The target is a uracil DNA glycosylase superfamily protein from Alphaproteobacteria.

Target sequence: MAALTRYVEKLRAAGEGFVPDFDPLDGGVDARALFLLEKPGPMTDAEGTKRVGSGFISRDNDDPTAEAIFTFMDEAGWDRRETLLWNVMPWWNGRVKFDAAERRRGLATLGELRALLPRLETVVFVGGQAARAKPLVENWGVRILECAHPSARVRNLFPEKFARIPVVWKDARLGSKSNSGAEI

Starting binder: MTDEEIYEKSERIYATLPSKTDKEEIRAILNELESLLMAIPKKNGRLSVFILQLYGKVVKRLMEL

The predicted pose of the binder on its target:
């Protein structure tokens, strides 16, 4: 945990925006699987003005996406100490979009995170925006899977994609080589 | 443990945190909060967020010592 704490403090010092902490109940540096979303949601911001968040990226947050993550991790049979949740873009900059320079800086920080995860075997991209980072991760020597975002929007508009999320996460846990990357 | 028992323990930690100055005692509080989060029998986002917010305050306190 100390290494990830220093990593987050470095991100905060860069002044790009709000950066949540890693979930203390997840795997930390011992994680075997990294689940990457696009960017922090408002429920991660402990200093939010409309609704105060937890300060963590966590399946225990009080929102429909976190509830789905909690449920799907349980359905897939993951020990949470083997998992880690994070974002490709680790800060909330207050806007809908990131410019190209921000994206490059975010991807550089994702590369730095890789060095802190010596036991990492699998990366799951969660949502199409997160999957845009796939070229960076292809060089990490890990298995890569992709799935839809577990949001209420995806549940309502694309229920078949939503229903496949726990199937993909179970495949990630079982570690089959035949499951690597095929569902792009 | 019931949600009410978990909340009551968490609230007692919150209420007494300002008086804590020993690093080992504060580290023990972090372990207790982790155990309380794991003890929630069903997904309860309001309770879990309360405990996570408290966890963050305890970590900040530890870093200041």

All structures and effects described here are predictions from a model, and none has been checked by experiment.

The first variant, Q53T, is predicted to bind far more weakly. The binder's Q53, on helix 3, hydrogen bonds to the backbone of target loop residues V52 and G53 and rests against S54. Threonine only grazes S54, probably because it is too short, and binder M38 also loses contact with target L25.

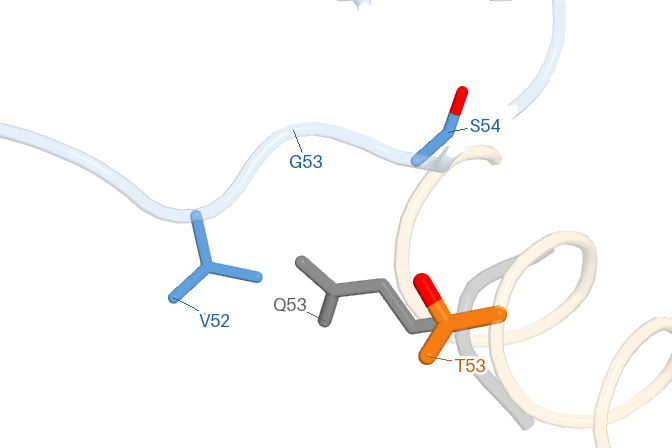
Q53T beside target V52, G53 and S54, with the old side chain in gray, the new one in orange and target residues in blue. Dashes in these pictures mark polar contacts in a single prediction; some don't hold up in repeat predictions, and the text doesn't count them.

With E34V, on helix 2, predicted binding is essentially unchanged. Valine lies against target L25 as glutamate does, suggesting that this contact needs no charge. Binder S48 loses its hydrogen bond to the target's D60 backbone, at little apparent cost. The starting design stays.

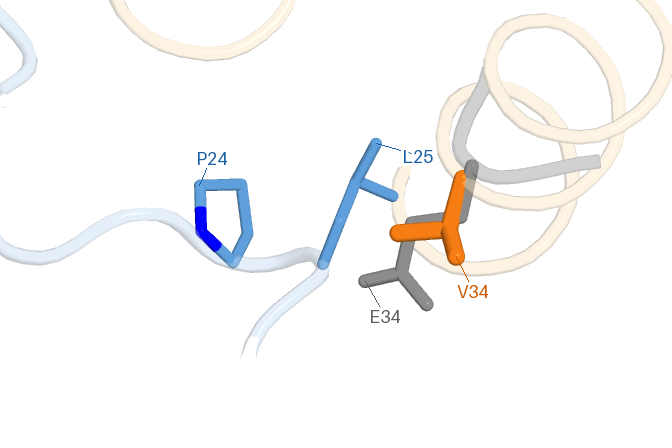
E34V with target P24 and L25.

V59K is expected to be a stronger binder and becomes the current lead. The valine, on helix 3, has no lasting contact with the target. Lysine reaches target T5, packing and hydrogen bonding there, and forms a salt bridge with D21, while binder M63 settles against target E9. A long, positive side chain seems to extend the interface to polar partners that valine cannot use.

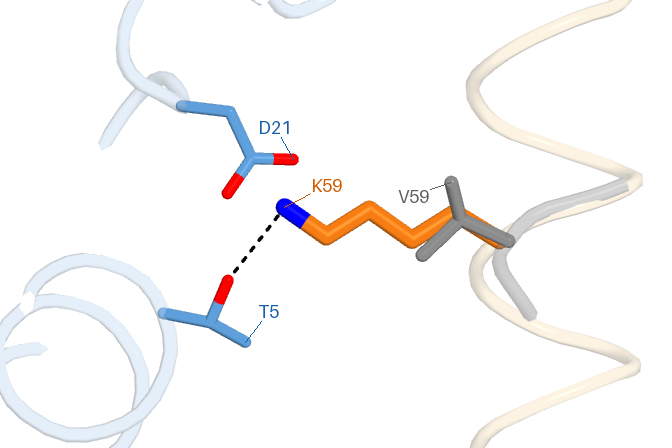
V59K with target T5 and D21.

Combining T21K, M38V and Q53K leaves computed binding about where it was, so none is kept. Binder position 21, in a loop, makes no steady contact either way, and V38 meets target L25 as methionine does. K53 trades the backbone hydrogen bonds for packing against target S54. The separate effects could be small or could cancel.

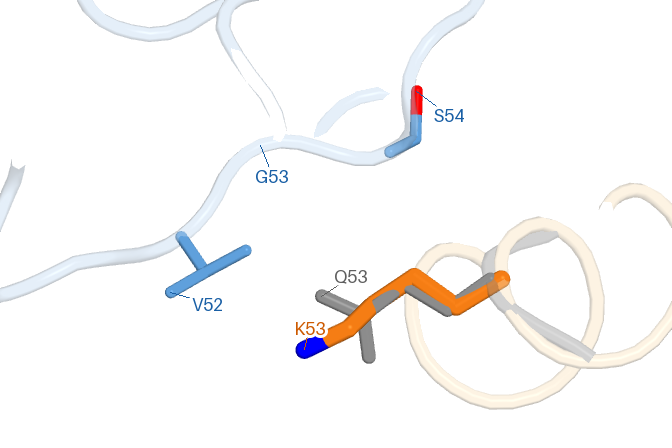
Q53K with target V52, G53 and S54.

Computed binding goes down with G56S. This helix 3 glycine only brushes target F56, whereas serine presses against it. Meanwhile binder K59 loses its packing on T5 and its salt bridge with D21, and M63 leaves E9. Even a small side chain here may hold the end of the helix away from the target.

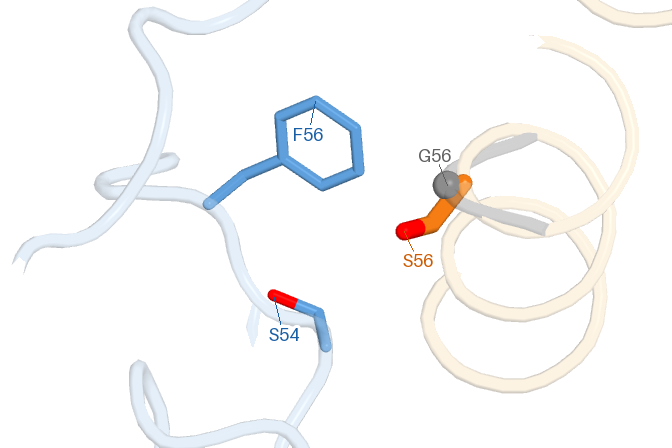
G56S with target S54 and F56.

Q53K on its own is predicted to bind about as well as the current lead and is not adopted. Lysine again lies against target S54 without bonding to V52 and G53, and the hydrogen bond from binder S48 goes too. Since lysine is tolerated and threonine is not, a long, unbranched side chain probably matters more at 53 than those particular bonds.

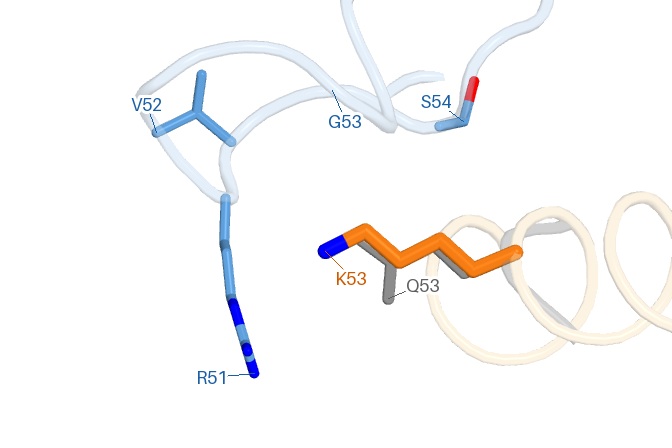
Q53K with target R51, V52, G53 and S54.

L52Q is far less likely to bind, by the model. The leucine, on helix 3, nestles against target P24, S54 and F56, and with glutamine the binder has no reliable placement. A polar amide is presumably a poor partner for the nonpolar proline and phenylalanine rings.

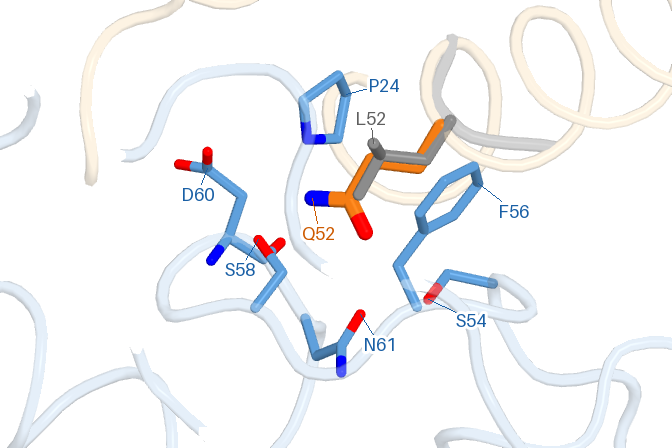
L52Q, overlaid on the earlier design's pose, with target P24, S54, F56, S58, D60 and N61.

For Y55M, predicted binding is sharply reduced. One helical turn beyond L52, the binder's tyrosine covers both target P24 and F56, but methionine keeps only P24. Binder K59 also comes off T5, and S48 loses its hydrogen bond. A flexible nonpolar chain appears unable to replace the broad ring.

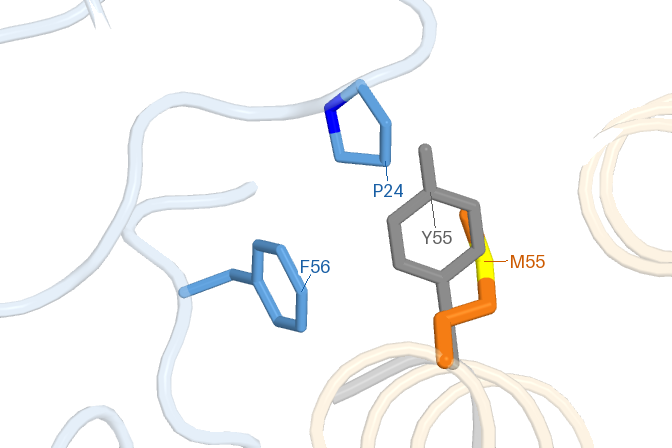
Y55M with target P24 and F56.

L52S is expected to be a much weaker binder. The model cannot place this variant with confidence, so there are no new contacts to inspect. Small and polar, serine would supply little of leucine's packing against target P24 and F56, which fits the glutamine result.

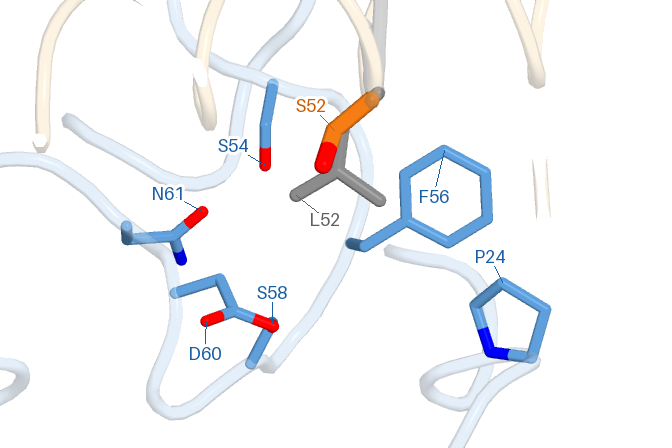
L52S, overlaid on the earlier design's pose, with target P24, S54, F56, S58, D60 and N61.

Computed binding falls steeply with Y55V. Valine keeps target F56 and loses P24, the reverse of methionine, with the same losses at binder S48 and K59. Each replacement touches only part of the site, which suggests that tyrosine's value lies in spanning it.

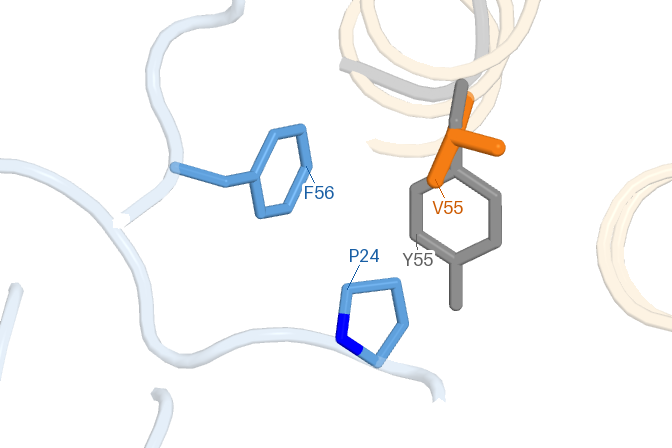
Y55V with target P24 and F56.

The triple swap K43A, L52Y and Y55Q is predicted to bind far more weakly. It removes a loop lysine that contacts target R59, D60, N61, E67 and F70, and replaces both L52 and Y55 over the P24 and F56 patch. No dependable pose emerges, and the loss cannot be assigned to any one swap.

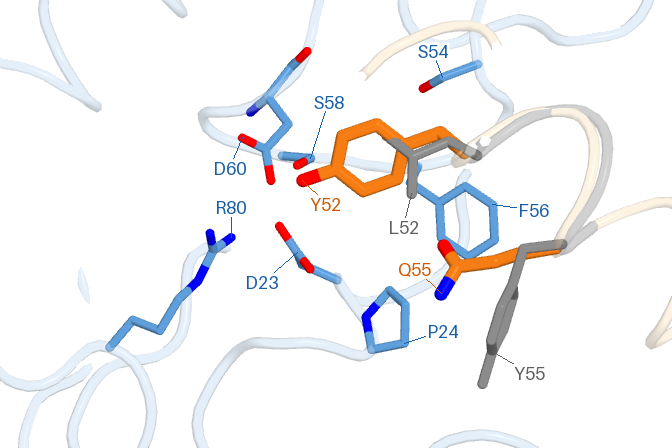
L52Y and Y55Q, overlaid on the earlier design's pose, with target D23, P24, S54, F56, S58, D60 and R80.

With R46D, predicted binding is reduced. The arginine, early in helix 3, makes only glancing contact with target D62, but aspartate puts a negative charge close to that carboxylate. Repulsion is the likely explanation. The hydrogen bond from binder S48 is lost as well.

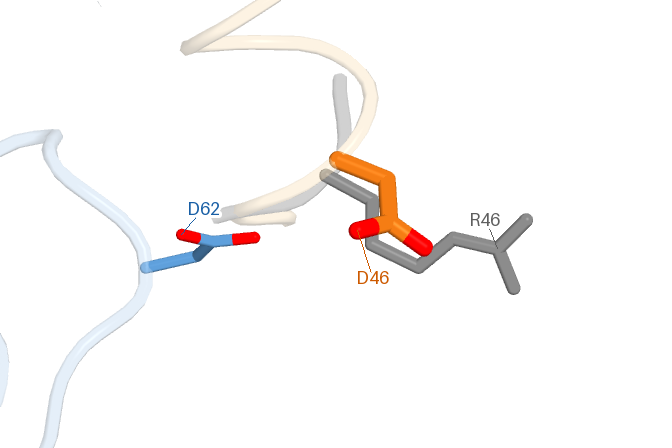
R46D with target D62.

K43A alone is much less likely to bind, by the model. The lysine hydrogen bonds to the backbone of target R59, D60 and N61 and lies against E67 and F70 on the adjoining helix. Alanine holds on to none of these, and S48 again loses its bond. Binder K42 now packs against F70, apparently without making up the difference.

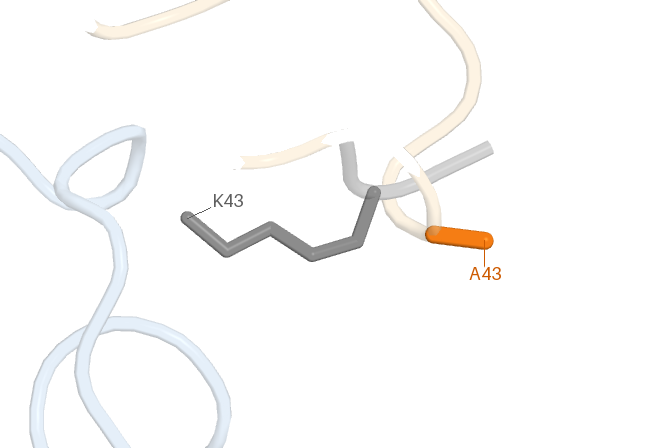
K43A, with the old binder overlaid on the new pose and no target residue near enough to draw.

K43Y is predicted to bind more tightly and becomes the current lead, with K59 retained. Tyrosine packs against target D60, E67 and F70 and hydrogen bonds to the backbone of N61 and D63. Elsewhere, binder M38 gains contact with target R80, and S48 gives up its hydrogen bond. Taken with alanine, this suggests that position 43 needs reach, packing surface and a polar tip, but no positive charge.

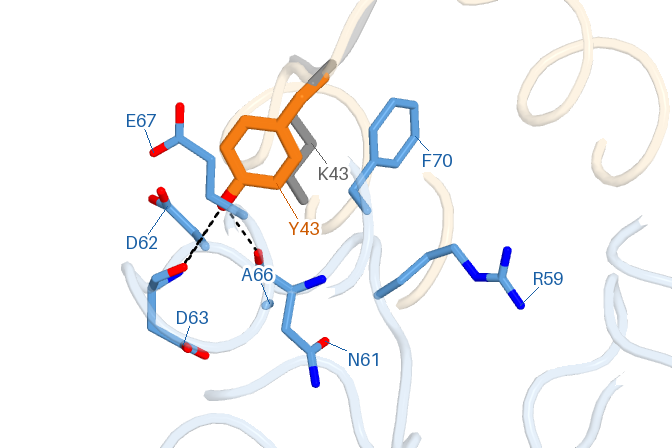
K43Y with target R59, N61, D62, D63, A66, E67 and F70.

With I26F, M38E and K42G together, computed binding goes up, and all three are carried forward. On helix 2, E38 keeps methionine's contact with target L25 and exchanges packing on R80 for a salt bridge with R81. Binder position 26 has no steady target contact before or after, and loop position 42 only skims target F70 in both forms. The salt bridge is a plausible contributor, but no variant isolates it.

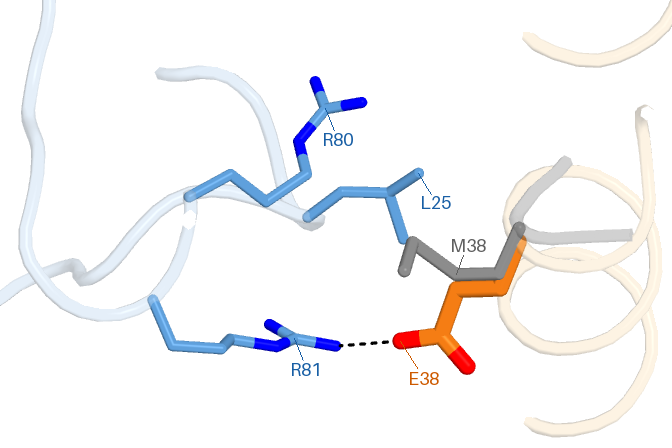
M38E with target L25, R80 and R81.

The best design overall carries I26F, M38E, K42G, K43Y and V59K. It has a confidently modelled interface and is expected to be a far stronger binder than the starting design.

Final binder: MTDEEIYEKSERIYATLPSKTDKEEFRAILNELESLLEAIPGYNGRLSVFILQLYGKVKKRLMEL

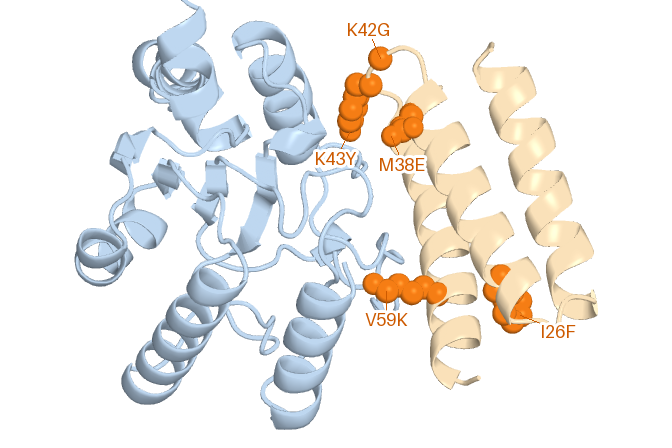
The final complex, with the target in pale blue, the binder in pale orange and side chains that differ from the start as orange spheres.

For this target, the predictions favor a binder that covers P24 and F56 with leucine at 52 and a broad aromatic ring at 55, while glycine at 56 leaves room for a close approach. Binder position 43 does best with tyrosine, which packs against target E67 and F70 and bonds to the nearby loop backbone. Position 53 suits a long side chain such as glutamine or lysine, and lysine at 59 adds target T5 and D21. Binder residues 34, 37 and 38 lie against target L25, with some latitude at 34 and 38, where glutamate can also pair with R81. S48 and V49 rest on the target loop around D60 to D62, though the S48 hydrogen bond appears dispensable. The model disfavors polar residues at 52, smaller side chains at 55, alanine at 43, threonine at 53, serine at 56 and a negative charge at 46 beside target D62.